# A nanobody against a streptococcal glycosyltransferase

The nanobody covers a largely hydrophobic surface of a Streptococcus glycosyltransferase, made of a strand, the helices on either side and nearby loops.

Target sequence, possibly a single domain: MKVNILMSTYNGQQFLAEQIRSIQDQSYTDWTLFIRDDGSSDNTKEILKDFEHQDSRIHLIDSDKSDNLGVIKSFHKLVNHHRADYYFFSDQDDVWLPNKLELSLKEAQNYLADLPLMVYM

Starting nanobody: QVQLQESGGGLVQAGGSLRLSCAASERPVSTLIVGWFRQGPGKEREFAAAINGKDGSTYYADSVKGRFTISRDNDKNTVYLQMNSLKPDDTAVYYCAAFERVPVRVSSSRVYKAYWGQGTQVTVSS

The two are predicted to dock like this:
Amino acid sequence: MKVNILMSTYNGQQFLAEQIRSIQDQSYTDWTLFIRDDGSSDNTKEILKDFEHQDSRIHLIDSDKSDNLGVIKSFHKLVNHHRADYYFFSDQDDVWLPNKLELSLKEAQNYLADLPLMVYM
Amino acid sequence: QVQLQESGGGLVQAGGSLRLSCAASERPVSTLIVGWFRQGPGKEREFAAAINGKDGSTYYADSVKGRFTISRDNDKNTVYLQMNSLKPDDTAVYYCAAFERVPVRVSSSRVYKAYWGQGTQVTVSS
């Protein structure tokens, strides 16, 4: 299962590196991280460039001129490069436990397996 | 598993119109975000249009605004892409995709399961 992660950043220089390293340390490894910076004025963009250089699974994407709110607008950026089976939308302030992706995917699969099929006849 | 069946592709002259259909099974489109994506010859895949099946809100790529209209028919569980004023640059394989919100309690992240159609070819001759 391929996982695409979107993270938005704004003036996150203090905690951003720890968050990205927590994603790099995930037990589930078949992910791609797309990061959109929303106009940071601190050292955030330099930190992001360093991570993009060192890890091929990390991609910086440009902000567009439109509002970057909502899932629909975010799909414009996430799908252009890679199709995935799951899409995770995350804030920059969330340090991930090592098994977050693994457990999240297991819970998601259990939920989908329990949905009643007859509802859609 | 949601299954998506695209139809309506074909050959059309520049300035013409086509309507693509994406019929969904096993989940109501009213619970999904459904979108159309396209990949032209030698190009990367790009977003074209999407609709939130719950409230009917829509979003379009700048390259198709004013020419393409996405809509849904909840009774037929189908999403449509009406493509007008077609140009040769619109030539592409068009993919339907659906995104289902999955409640995941172990994570603060919003999580979606994605389902992809096999694609339908649209060719616009000049």

All structures here are computed, and each effect comes from comparing modelled interfaces, with nothing measured. Numbering is sequential along each chain, without an antibody scheme. Every step mutates the reference, the best nanobody so far. Residues belong to the nanobody unless assigned to the target.

1. What do p.Phe99Trp and p.Val111Ile do in CDR3, where Phe99 rests on target Phe75 and Tyr87, and Val111 on target Phe88? They are predicted to be tolerated, and the starting design remains the reference. The larger indole also reaches target Val79, while Ser108 loses its hydrogen bond to target Asp94.

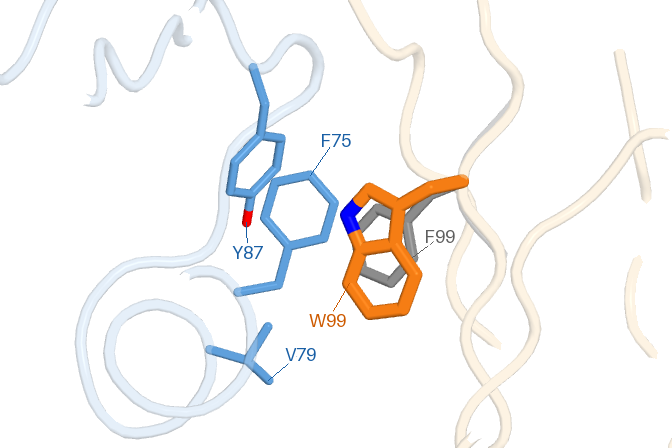
Close-up of p.Phe99Trp with target Phe75, Val79 and Tyr87, with the old side chain gray, the new one orange and target residues blue. The close-ups each come from a single predicted structure, whose polar contacts are dashed; the text goes by what most predictions agree on, which may be fewer bonds.

2. CDR1's Arg27 touches target Leu115, and CDR3's Ser107 hydrogen-bonds to target Lys100, so what follows from p.Arg27Ile and p.Ser107Glu? A predicted loss, and neither is kept. Glu107 forms a salt bridge with that lysine, but Ile27 finds no steady partner and Val102 and Val106 lose some packing, which may outweigh it.

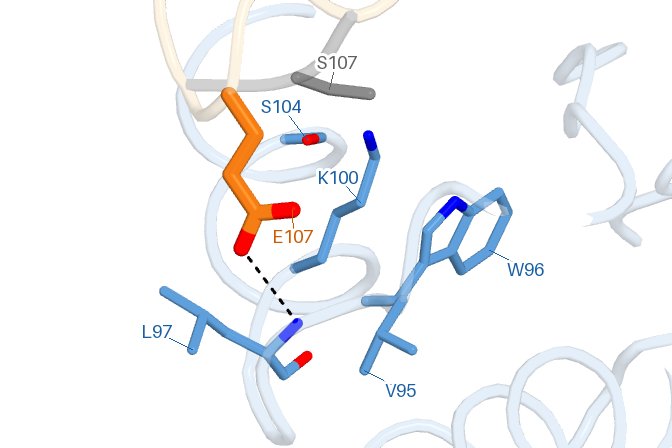
Close-up of p.Ser107Glu with target Trp96, Leu97 and Lys100.

3. How do p.Val104His and p.Arg110Tyr fare, with Val104 against target Ser104, Glu107 and Ala108, and Arg110 pairing backbones with target Phe89? They are predicted to be severely damaging and are dropped. No reliable binding arrangement emerges, so contacts cannot explain the result.

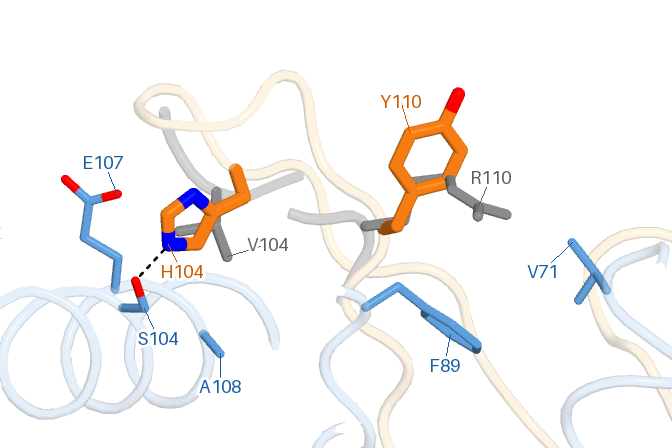
Close-up of p.Val104His and p.Arg110Tyr with target Phe89, Ser104, Glu107 and Ala108.

4. What if p.Phe99Trp, beside target Phe75 and Tyr87, comes with p.Tyr112Phe, whose tyrosine lies on target Val71 and Phe89? No clear change is predicted, and the reference stands. Trp99 again reaches target Val79. Phe112 adds target Phe75 and keeps its backbone bond to target Tyr87, so the hydroxyl seems dispensable.

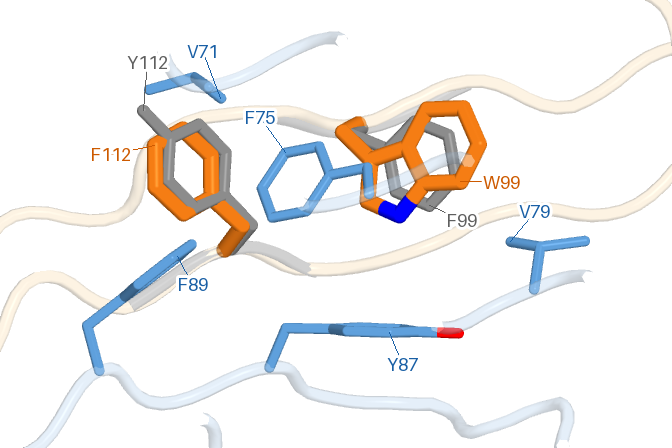
Close-up of p.Phe99Trp and p.Tyr112Phe with target Val71, Phe75, Val79, Tyr87 and Phe89.

5. Arg110 and Val111 lie on target Phe89 and Phe88, respectively, so what comes of p.Arg110Leu and p.Val111Ile? The pair is predicted to be tolerated without displacing the reference. Both keep their partners, including the backbone bond at 110, suggesting that arginine's charge is unnecessary.

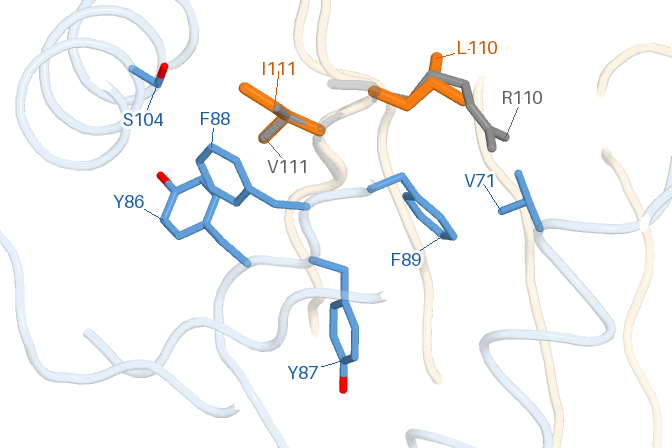
Close-up of p.Arg110Leu and p.Val111Ile with target Phe88 and Phe89.

6. And p.Phe99Trp, p.Arg110Leu and p.Val111Ile together, at sites touching target Phe75, Tyr87, Phe88 and Phe89? This is predicted to be advantageous and becomes the reference. Trp99 adds target Val79, and the others hold their contacts. Since the pairs in steps 1 and 5 were neutral, small improvements in hydrophobic fit may be adding up.

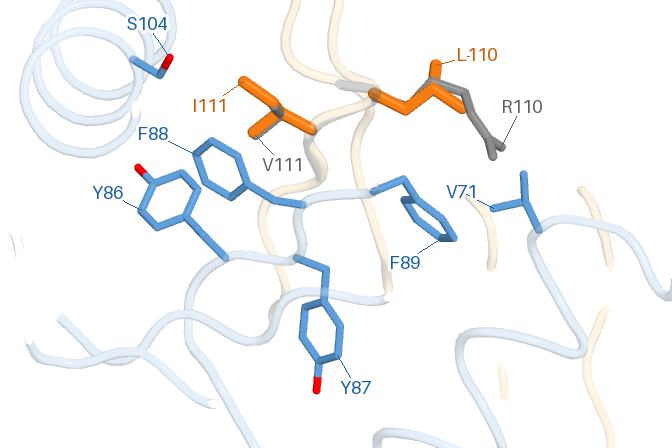
Close-up of p.Arg110Leu and p.Val111Ile with target Tyr87, Phe88 and Phe89.

7. What happens with p.Pro28Ile and p.Pro103Leu, replacing prolines that touch target Met118 and Tyr111, respectively? They are expected to hurt and are discarded. Ile28 has no lasting contact, Leu103 moves to target Tyr120, and Arg27 lets go of target Leu112 and Leu115. The rigid prolines may have held their loops in position.

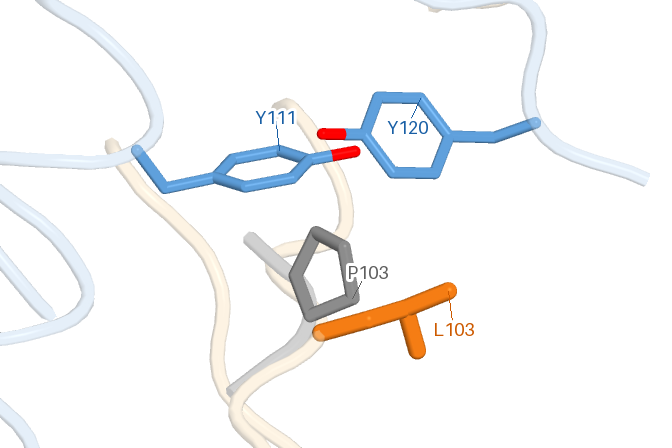
Close-up of p.Pro103Leu with target Tyr111 and Tyr120.

8. Trp99 and Tyr112 both border target Phe75, so how do p.Trp99Phe and p.Tyr112Phe compare? The result is a predicted loss, leaving the reference in place. Unchanged partners offer no explanation. Since Phe112 was tolerated alongside Trp99 in step 4, the smaller ring at 99 is the likelier cause.

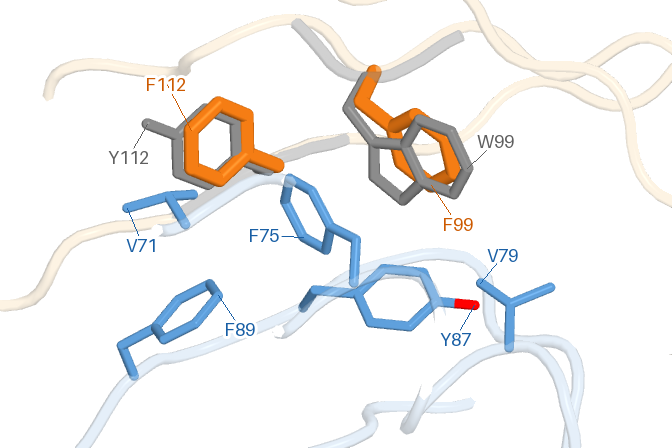
Close-up of p.Trp99Phe and p.Tyr112Phe with target Phe75, Val79, Tyr87 and Phe89.

9. What about p.Ala50Pro, where CDR2 grazes target Ile72, with p.Tyr112Phe, set among target Val71, Phe75 and Phe89? They are expected to help, and both enter the reference. Pro50 sits against target Ile72, Phe112 keeps its partners, and Trp116 gains a hydrogen bond to target Ala84's backbone. Closer nonpolar packing at 50 plausibly contributes.

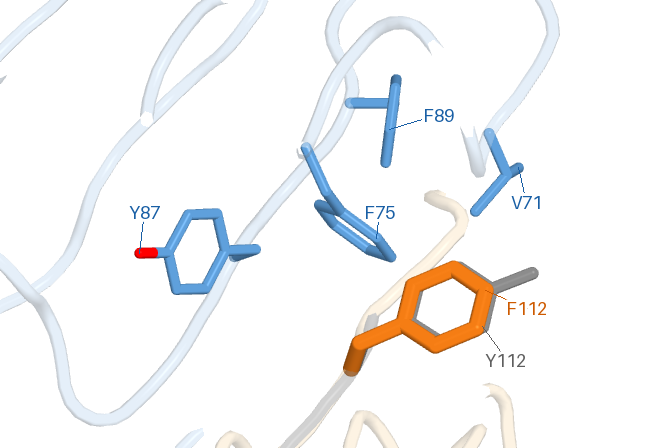
Close-up of p.Tyr112Phe with target Val71, Phe75, Tyr87 and Phe89.

10. Arg27 contacts target Leu112 and Leu115, while Ala114 touches target Tyr87 and pairs backbones with target Asp85, so what do p.Arg27Ser and p.Ala114Leu bring? A large predicted loss rules them out. Leu114 keeps its contacts, but Ser27 detaches, and Glu26 and Pro28 leave target Leu117 and Met118. CDR1 may need the long arginine, though crowding at 114 could also matter.

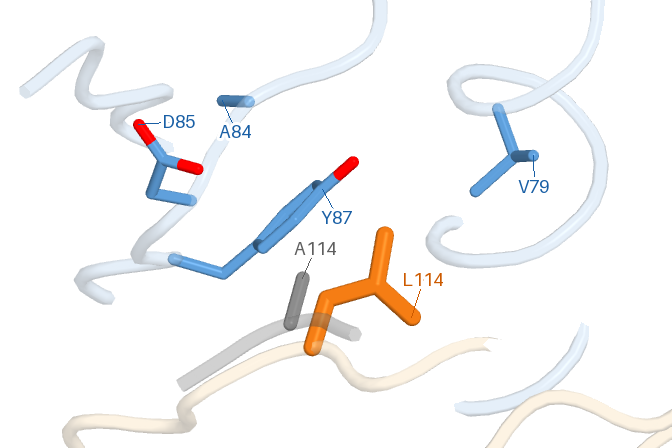
Close-up of p.Ala114Leu with target Ala84, Asp85 and Tyr87.

11. What is the effect of the reversions p.Pro50Ala and p.Ile111Val, at residues touching target Ile72 and Phe88, respectively? They are predicted to be damaging and are set aside. Val111 keeps its partner while Ala50 only brushes its own, which points tentatively to the proline.

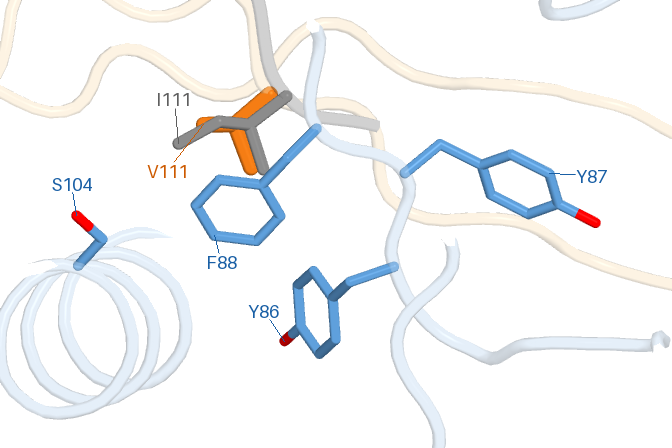
Close-up of p.Ile111Val with target Tyr86, Tyr87 and Phe88.

12. What if p.Ile111Val, over target Phe88, instead accompanies p.Ile33Leu, where CDR1 meets target Val71 and Ile72? This is predicted to be tolerated, and the reference stays. Val111 holds its contact, and Leu33 touches only lightly. Pro50 leaves target Ile72, but Ile51 moves onto it, perhaps compensating.

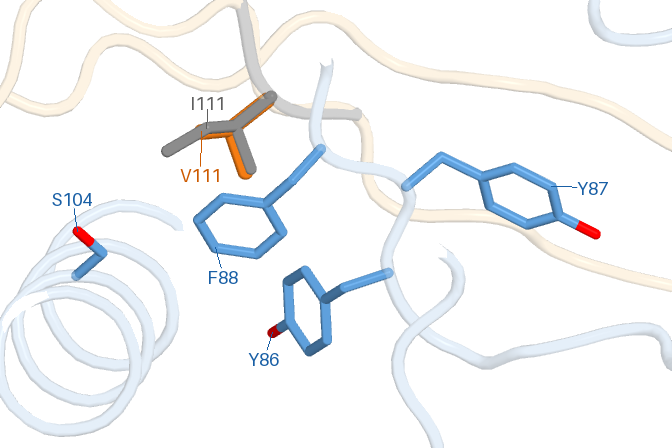
Close-up of p.Ile111Val with target Phe88 and Ser104.

13. Ser109 hydrogen-bonds to target Lys100, and Leu110 and Phe112 cover target Phe89, so how do p.Ser109Gln, p.Leu110Asn and p.Phe112Leu fare? They are expected to hurt, and none is retained. Gln109 loses the lysine, Asn110 loses its packing and backbone bond, and Leu112 no longer reaches target Val71. Polar asparagine probably suits this aromatic patch poorly, but any of the three could contribute.

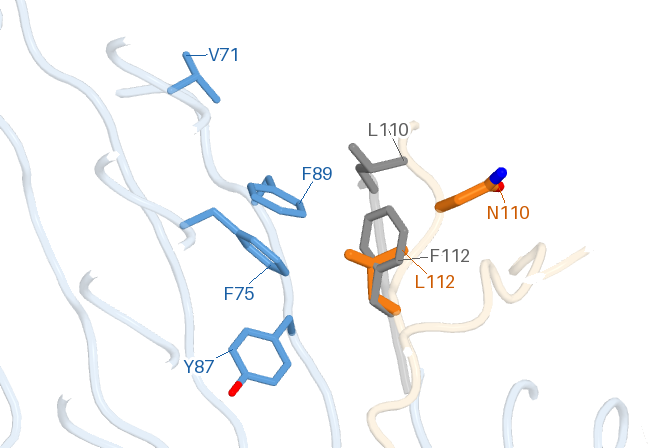
Close-up of p.Leu110Asn and p.Phe112Leu with target Val71, Phe75, Tyr87 and Phe89.

14. What follows from p.Val102Tyr and p.Val104His, whose valines lie along the target helix bearing Glu107, Ala108 and Tyr111? Severe damage is predicted, and both are dropped. As in step 3, the model cannot place the nanobody reliably. Both steps include His104, suggesting, without isolating it, that this ring fits badly.

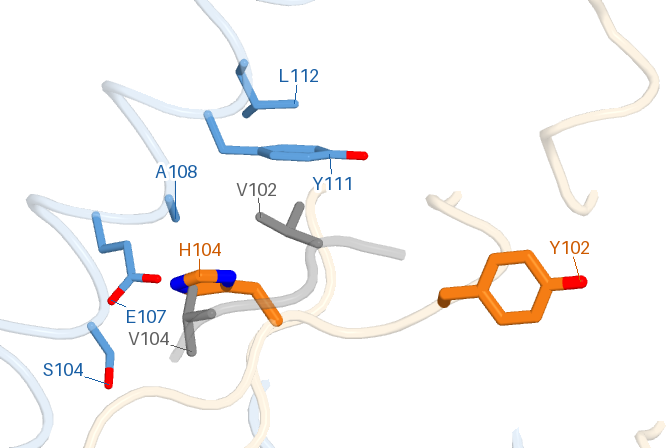
Close-up of p.Val102Tyr and p.Val104His, laid onto the earlier design's pose, with target Glu107, Ala108, Tyr111 and Leu112.

15. CDR2's Asn52 skims target Ile72, and Ser109 bonds to target Lys100, so what do p.Asn52Glu and p.Ser109Asn do? A predicted gain makes this the reference. Glu52 packs against the isoleucine. Asn109 keeps the lysine bond and adds one to target Phe89's backbone, though Ser107 releases the lysine. The amide may have just the reach to link both partners, but credit cannot be separated from Glu52.

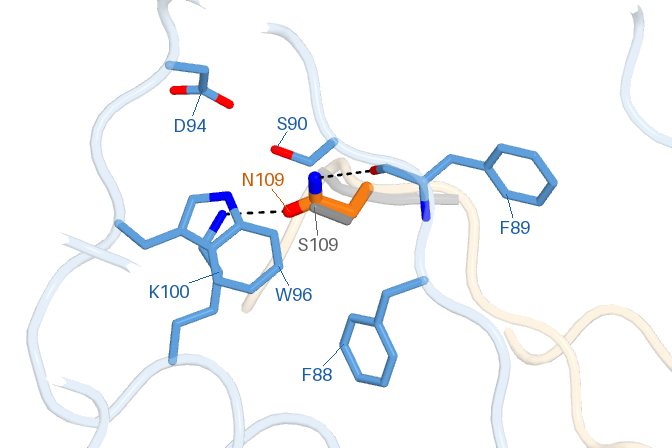
Close-up of p.Ser109Asn with target Phe89, Ser90 and Lys100.

16. Lys54 in CDR2 has no steady partner, while Asn109 links target Phe89 and Lys100, so what comes of p.Lys54Arg and p.Asn109Asp? The predicted effect is neutral, and the reference holds. Arg54 stays unengaged. Asp109 gains a salt bridge to target Lys100 and a hydrogen bond to target Ser90, perhaps offset by the lost backbone bond and repulsion from target Asp94.

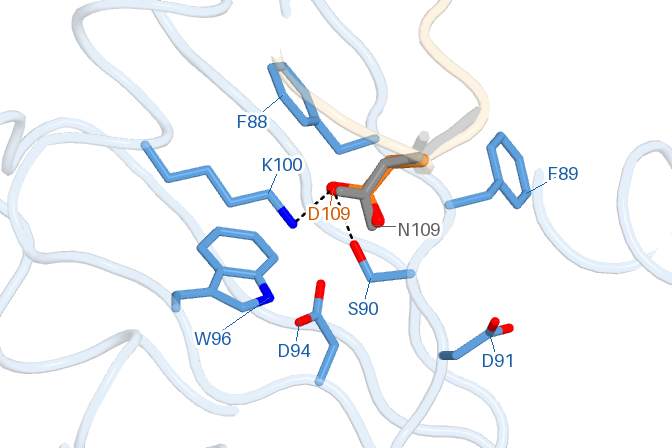
Close-up of p.Asn109Asp with target Phe89, Ser90, Asp94 and Lys100.

17. What about p.Pro103Gly and p.Ala114Ile, where Pro103 touches target Tyr111 and Ala114 meets target Asp85 and Tyr87? They are predicted to be strongly damaging and are not kept. The nanobody shifts, Gly103 hardly reaches its tyrosine, Ile114 loses the backbone bond, and CDR1 contacts fall away. A looser loop, bulk at 114 or both could be responsible.

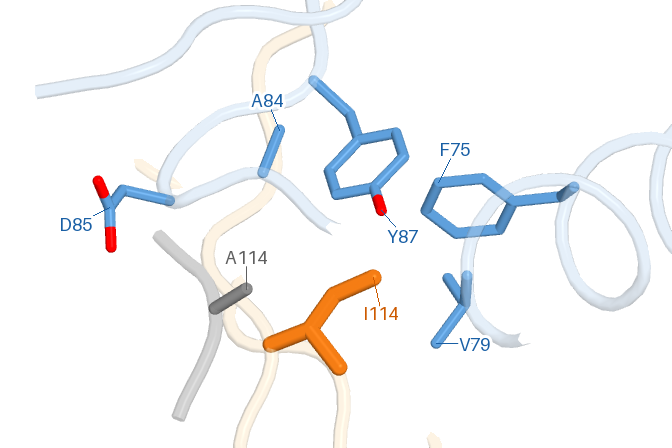
Close-up of p.Ala114Ile with target Ala84, Asp85 and Tyr87.

The best design comes from step 15 and is predicted to be far better than the start, with a confidently modelled interface. It carries p.Ala50Pro, p.Asn52Glu, p.Phe99Trp, p.Ser109Asn, p.Arg110Leu, p.Val111Ile and p.Tyr112Phe.

Final nanobody: QVQLQESGGGLVQAGGSLRLSCAASERPVSTLIVGWFRQGPGKEREFAAPIEGKDGSTYYADSVKGRFTISRDNDKNTVYLQMNSLKPDDTAVYYCAAWERVPVRVSSNLIFKAYWGQGTQVTVSS

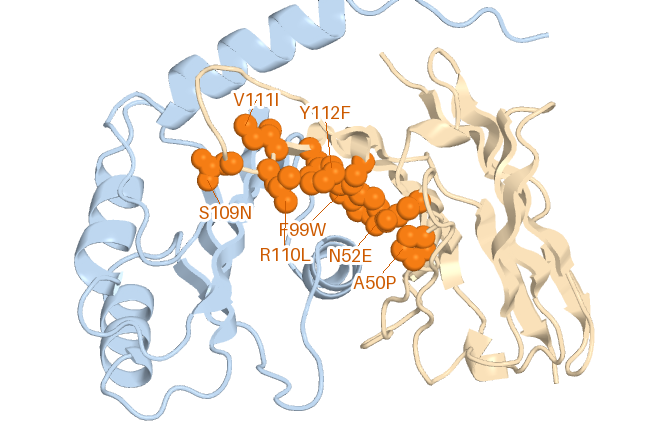
The whole final complex, with the target pale blue, the nanobody pale orange and side chains that differ from the start as orange spheres.

The predictions favor a CDR3 that pairs its backbone with target Phe89, Tyr87 and Asp85 through positions 110, 112 and 114. Around that pairing they favor hydrophobic side chains: tryptophan at 99, leucine at 110, isoleucine or valine at 111, and an aromatic ring at 112. Position 109 suits asparagine or aspartate facing target Lys100. Val102, Pro103 and Val104 cover the neighboring target helix, Pro50 and Glu52 meet target Ile72, and Glu26, Arg27 and Pro28 hold the target's Leu115 to Met118 stretch.

The predictions disfavor rings at 102 and 104, bulk at 114, asparagine at 110, and replacing Arg27, Pro28 or Pro103, though each was tried only alongside other mutations. Neither step that added a salt bridge to target Lys100 gave a predicted gain.